Our target is the KEOPS complex Pcc1-like subunit from Thermoplasmata.

Target sequence: MQAIFNLKFKSKEQAEIILKALSPEINKYIPKTKIEITQKEEDIILSITSSQISSLRAACNSYLRWIYTAISVSEIQQ

Starting nanobody, numbered sequentially along the chain: QVQLQESGGGLEQPGGSLRLSCATSGVVSEPLAAGWYRQAPGKQRELVATFNALGRINYADFVEGRFTISRDNAKNTVYLQMNGLRPEDTAVYYCHAFLAPGNTRTFRHYWGQGTQVTVSS

The two are predicted to dock like this:
Amino acid sequence: MQAIFNLKFKSKEQAEIILKALSPEINKYIPKTKIEITQKEEDIILSITSSQISSLRAACNSYLRWIYTAISVSEIQQ
Amino acid sequence: QVQLQESGGGLEQPGGSLRLSCATSGVVSEPLAAGWYRQAPGKQRELVATFNALGRINYADFVEGRFTISRDNAKNTVYLQMNGLRPEDTAVYYCHAFLAPGNTRTFRHYWGQGTQVTVSS
């Protein structure tokens, strides 16, 4: 089972800030789950693969919540 | 061909100390996150200590100031200094890193094979 999110930011610099702001708490171990994050300029591609739907949901919630928070803080500085 | 290799585990007495090391081989990015997890028999793998690319460090509550994470960027090595060891610290300790091979900008979780820490009563 796989979820793929393509996130477009306002700039390459904003995307870099989002990546570096990953919290240690977001890196909780999630069994049987593969997570890939690829940066291409202002785009971030979050790919989550798991054999268990509950693990897929947990990983999506964790990563998207932290990314959303980082976006919100970044946009306040506009 | 990114490989994480732990060392420094072993048998200790309560109150003793161990220093775990994790060397990263292969051409890799600066880690977005790295640290240590542990797994006791019959339990889920749990966070012990991590840091992120901004230098923020997080320790699990059970560490209670007894363990210290550190790194040597020149050697691509992460350390866990474990003091005041207790029997409940007995587990396999895994090195973890979230990083990209070469200049791919594709970040994945990498795990070592684990090192056993045993604290006898």

All the structures and binding effects we discuss are computed, not measured.

## Trial 1: F98Y

With F98Y in the binder's CDR3, the target is predicted to be engaged far worse than by the template, our best design so far and for now the starting nanobody. Both rings rest against target L22 and I37, so the contacts don't explain the drop. Perhaps the added hydroxyl is costly beside these hydrophobic residues.

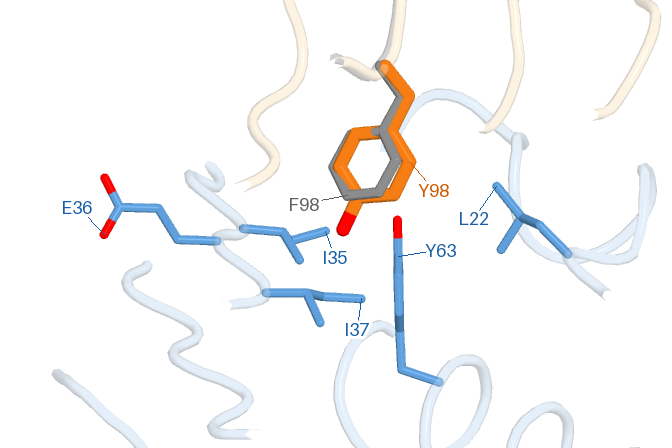
F98Y near target L22, I35, I37 and Y63, with the old side chain gray, the new one orange and target residues blue. Throughout, dashed lines are the polar contacts of just the one model drawn; the description keeps to bonds found in a majority of the models.

## Trial 2: N58Y and H109N

If N58Y and H109N are introduced, predicted binding improves. In CDR2, the larger Y58 keeps the contact with target P24 and also reaches E25. In CDR3, H109 lay against target I35 and hydrogen-bonded to Y63, whereas N109 only grazes them. Binder T106 also loses its packing against target E36. The tyrosine's added surface may outweigh these losses, but we can't separate the replacements. Both enter the template.

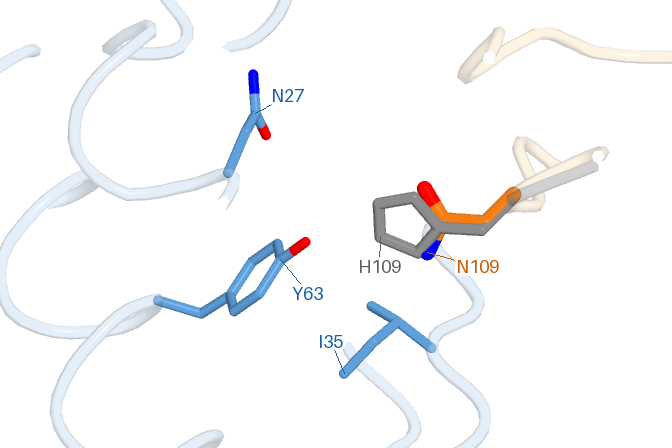
H109N beside target N27, I35 and Y63.

## Trial 3: L32F

Relative to the template, L32F in CDR1 seems to strongly disfavor complex formation in the model. Leucine sits against target L19, and phenylalanine adds K20. Yet binder N52 loses its hydrogen bond to the backbone of target L22, and binder F98 loses its packing on that residue. The ring may gain its contact by displacing better ones. We keep leucine.

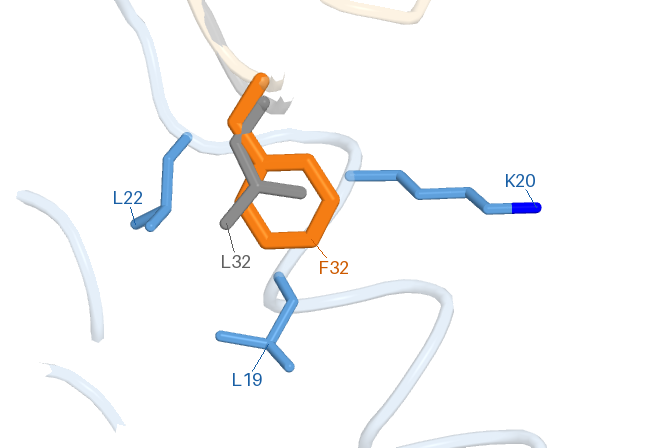
L32F beside target L19, K20 and L22.

## Trial 4: L32M and R108G

Taken together, L32M and R108G appear to cut predicted binding sharply. M32 extends from target L19 to K20. In CDR3, glycine gives up R108's packing and salt bridge with target E36, and merely brushes I35. Smaller rearrangements follow, including a hydrogen bond from binder T50 to target N27. The missing charge pair is a plausible cause, though methionine may contribute. Neither replacement stays.

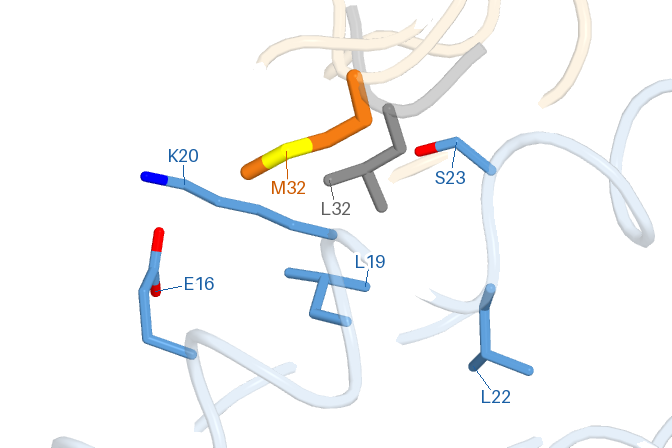
L32M among target E16, L19, K20, L22 and S23.

## Trial 5: A33V and T106I

With A33V and T106I in place, the target is predicted to be engaged better than by the template. In CDR1, alanine scarcely reaches target L22 and N27, while valine settles against L22 and P24. In CDR3, isoleucine trades threonine's hydrogen bond to target T38 for packing along E36. Binder F98 and F107 also gain contacts with target I35 and I37, respectively. Closer nonpolar packing probably helps, and we carry both replacements forward.

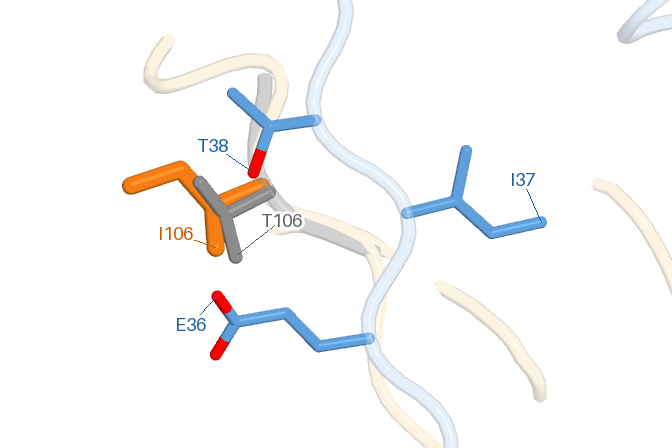
T106I beside target E36, I37 and T38.

## Trial 6: N52S and F107V

If N52S and F107V are introduced, binding is expected to weaken greatly. In the template, N52 in CDR2 hydrogen-bonds to the backbone of target L22 and touches P24. F107 in CDR3 lies against target I37 and pairs with its backbone. The variant has no reliable modelled pose, so we can only suspect that the shorter side chains fall short of these partners. The template stands.

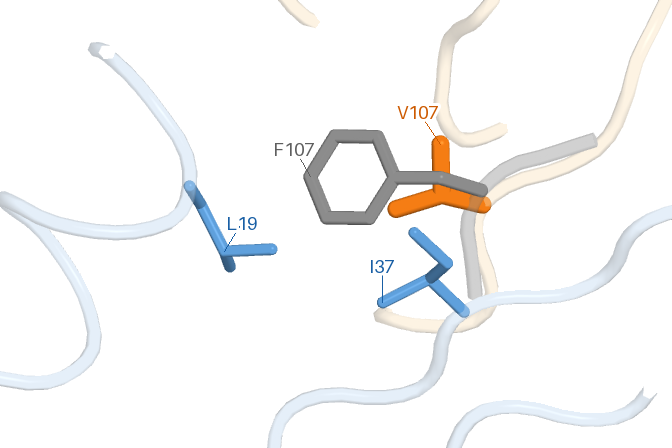
F107V overlaid on the earlier design's pose, near target L19 and I37.

## Trial 7: L32R and L54G

Relative to the template, L32R with L54G seems far less favorable to predicted complex formation. Binder L32 covers target L19, and L54 in CDR2 covers K20 and A21. The variant cannot be placed with confidence. Putting a charge against this helix while removing a hydrophobic side chain could plausibly undo the fit. Both leucines remain.

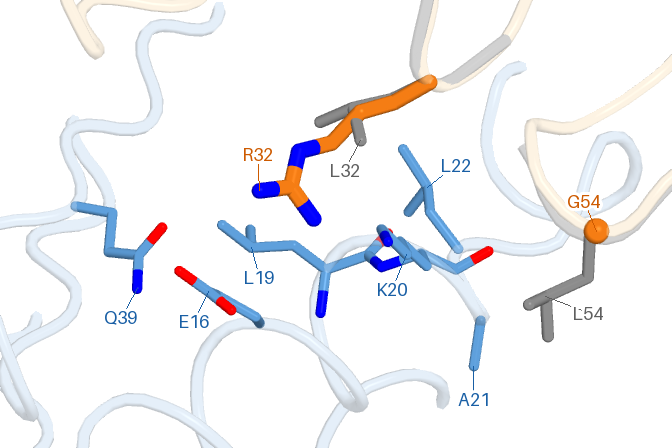
L32R and L54G overlaid on the earlier design's pose, around target L19, K20, A21 and L22.

## Trial 8: T50D and L54Y

As a pair, T50D and L54Y in CDR2 appear to disfavor binding in the prediction. Aspartate, like threonine, touches target P24, and tyrosine, like leucine, touches K20 and A21. Binder V33, however, slips off target P24. A carboxylate beside proline may be unwelcome, but the contacts leave the cause open. We drop both.

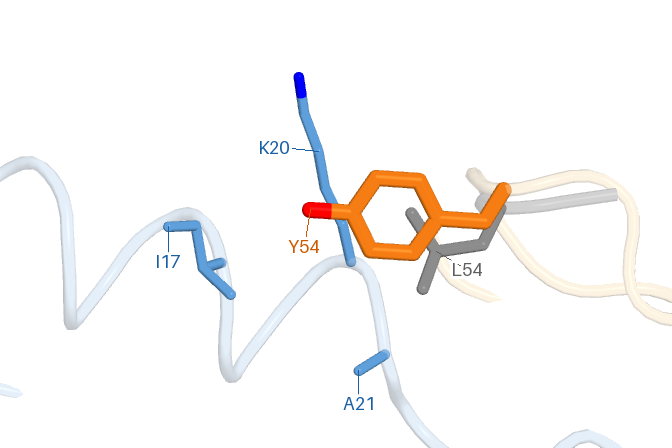
L54Y beside target I17, K20 and A21.

## Trial 9: F107M

With F107M in place, predicted engagement of the target is far worse than the template's. Methionine preserves the backbone hydrogen bond with target I37, but its side chain packs against L19 instead. The binder shifts, with its V33 leaving target L22 and P24 for S23, and its Y37 leaving target Y29. The phenyl ring may help hold the whole interface in register, and we retain it.

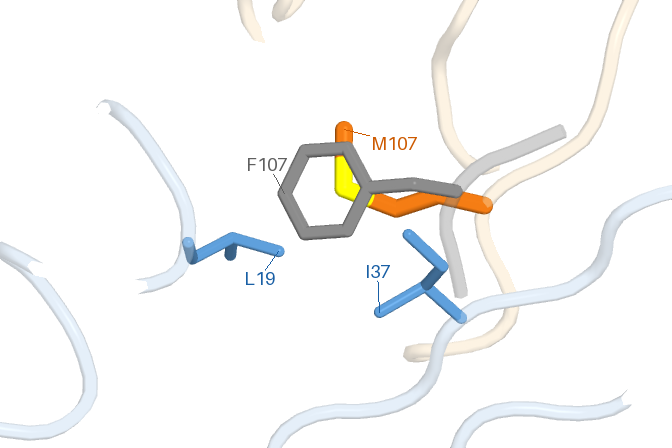
F107M beside target L19 and I37.

## Trial 10: R105N

If R105N is introduced into CDR3, predicted binding weakens greatly. Arginine lies along target Q39 and hydrogen-bonds to it, in addition to their backbone pairing. Asparagine keeps that pairing and bonds to the Q39 backbone, but the packing disappears. Binder Y58 also loses target E25. Arginine's length probably supplies what a short polar side chain cannot, so R105 stays.

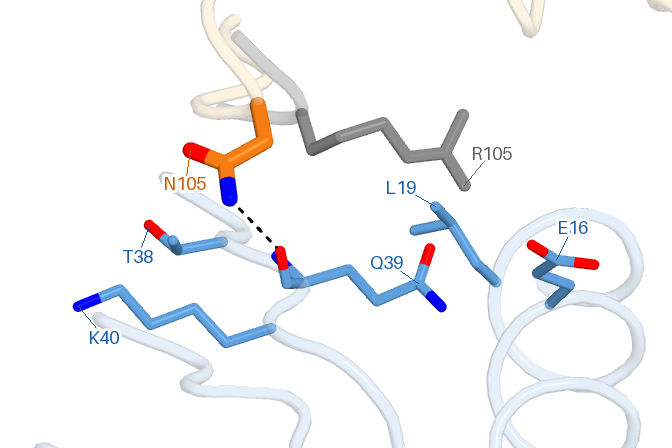
R105N near target T38, Q39 and K40.

## Trial 11: V33F and F98Y

Relative to the template, V33F with F98Y seems to strongly disfavor the modelled complex. F33 spreads beyond target L22 and P24 to S23, I26 and N27. Y98 keeps target I37 and hydrogen-bonds to Y63, but lets go of L22 and I35. The binder moves, shedding contacts made by its Y37, T50 and Y58. F98Y already fared badly alone, so we can't judge F33 separately. Neither is kept.

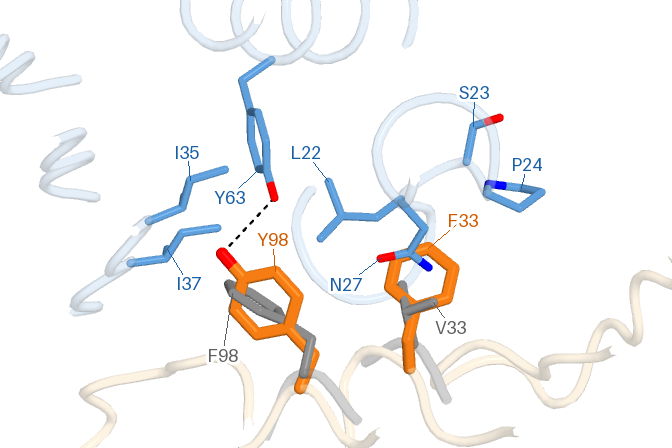
V33F and F98Y among target L22, S23, P24, N27, I35, I37 and Y63.

## Trial 12: V33L

Taken on its own, V33L appears to favor binding in the prediction. Leucine keeps target L22 and trades P24 for S23 and N27. Binder L47 picks up target P24, binder Y58 exchanges target E25 for S23, and binder A53 forms a backbone hydrogen bond with target K20. Binder Y37 loses its bond to the backbone of target N27, but the extra reach seems to seat the loop better overall. L33 joins the template.

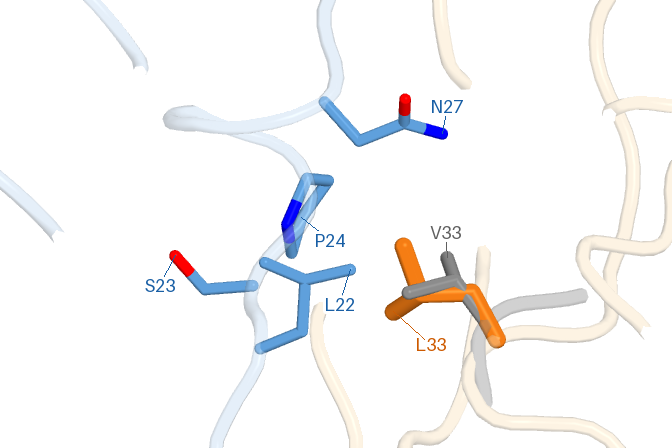
V33L beside target L22, S23, P24 and N27.

## Trial 13: L32E and L33R

With L32E and L33R in place, the target is predicted to be engaged far worse than by the template. Glutamate leaves target L19 for K20, while arginine keeps L22 and N27 but loses S23. Binder A53's backbone bond goes, as does binder F98's contact with target L22, although binder Y37 regains its hydrogen bond. Charges probably suit this leucine-rich patch poorly. We keep the template.

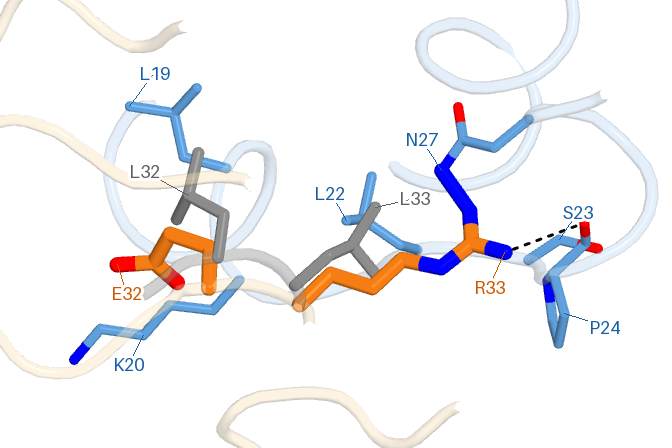
L32E and L33R among target L19, K20, L22, S23, P24 and N27.

## Trial 14: L32M and F98S

If L32M and F98S are introduced, we expect much weaker binding. In the template, binder L32 meets target L19, and binder F98 bridges target L22, N27, I35 and I37. No trustworthy pose emerges for the variant. Serine would likely leave a hollow where the ring was, though methionine also featured in an earlier setback. Both are discarded.

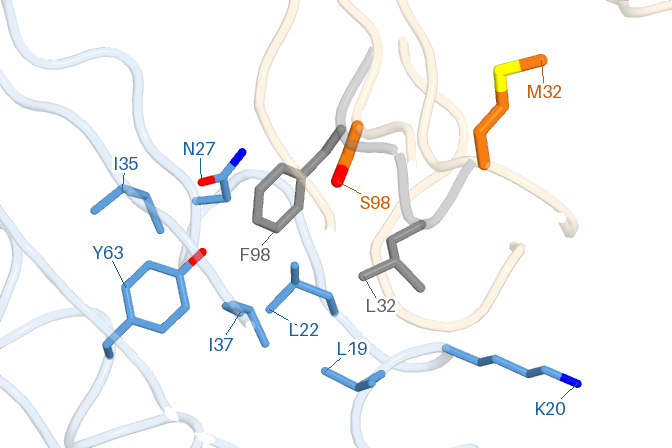
F98S and L32M overlaid on the earlier design's pose, near target L19, L22, N27, I35 and I37.

## Trial 15: L32F and F107L

Relative to the template, L32F with F107L seems to make the predicted complex far less favorable. F32 again adds target K20 to L19. L107 keeps both packing and backbone pairing with target I37, and also touches L19. Meanwhile, binder R105 loses its hydrogen bonds to target Q39. Crowding around L19 might be responsible, but L32F was damaging alone, so L107's share is unclear. Neither carries forward.

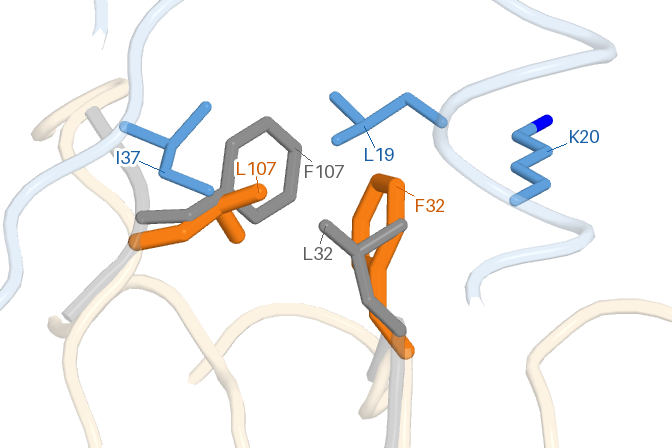
F107L and L32F beside target L19, K20 and I37.

## Trial 16: R105T and N109I

Taken together, R105T and N109I appear to lower predicted binding steeply. In the template, binder R105 grips target Q39, and binder N109 now hydrogen-bonds to target N27. The variant's placement is too uncertain to read contacts from. Threonine lacks arginine's reach and isoleucine's side chain cannot hydrogen-bond, so either could matter. The template is unchanged.

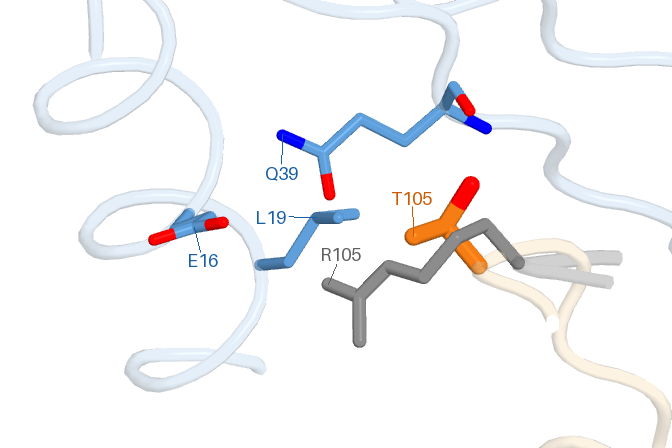
R105T overlaid on the earlier design's pose, near target E16, L19 and Q39.

## The design and its target

Our overall best comes from trial 12 and differs from the start by A33L, N58Y, T106I and H109N. It is predicted to bind far better, with a confidently modelled interface.

Its sequence: QVQLQESGGGLEQPGGSLRLSCATSGVVSEPLLAGWYRQAPGKQRELVATFNALGRIYYADFVEGRFTISRDNAKNTVYLQMNGLRPEDTAVYYCHAFLAPGNTRIFRNYWGQGTQVTVSS

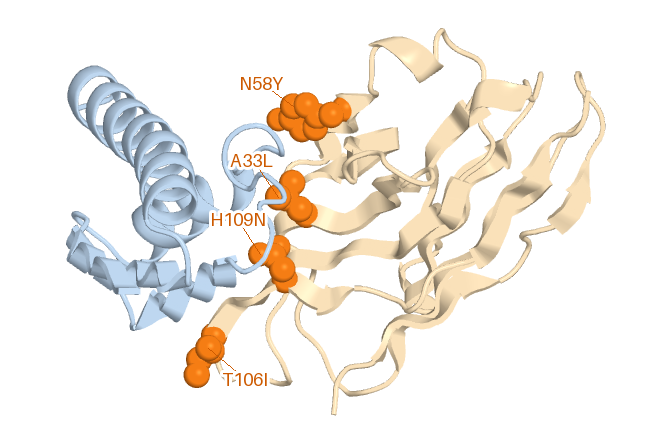
The whole final complex, with the target pale blue, the binder pale orange and side chains that differ from the start as orange spheres.

So what does this target want? Along its helix and loop from L19 to N27, the predictions favor well-fitted hydrophobic side chains: leucine at binder positions 32, 33 and 54, with Y58 over target S23 and P24. They also favor phenylalanine at binder 98 and 107, both against target I37.

Polar contacts complete the favored design. Binder R105 and F107 pair with the backbone of the target's strand, I106 and R108 meet target E36, the latter through a salt bridge, and N52 and N109 hydrogen-bond to target L22's backbone and N27, respectively.

The clearest things to avoid, each tested alone, are tyrosine at binder 98, phenylalanine at 32, methionine at 107 and asparagine at 105. Paired replacements also argue, less directly, against charges at 32, 33 or 50 and against shortening 52, 54, 98 or 108. Throughout, the predictions favor side chains that add packing while leaving the main anchors in place.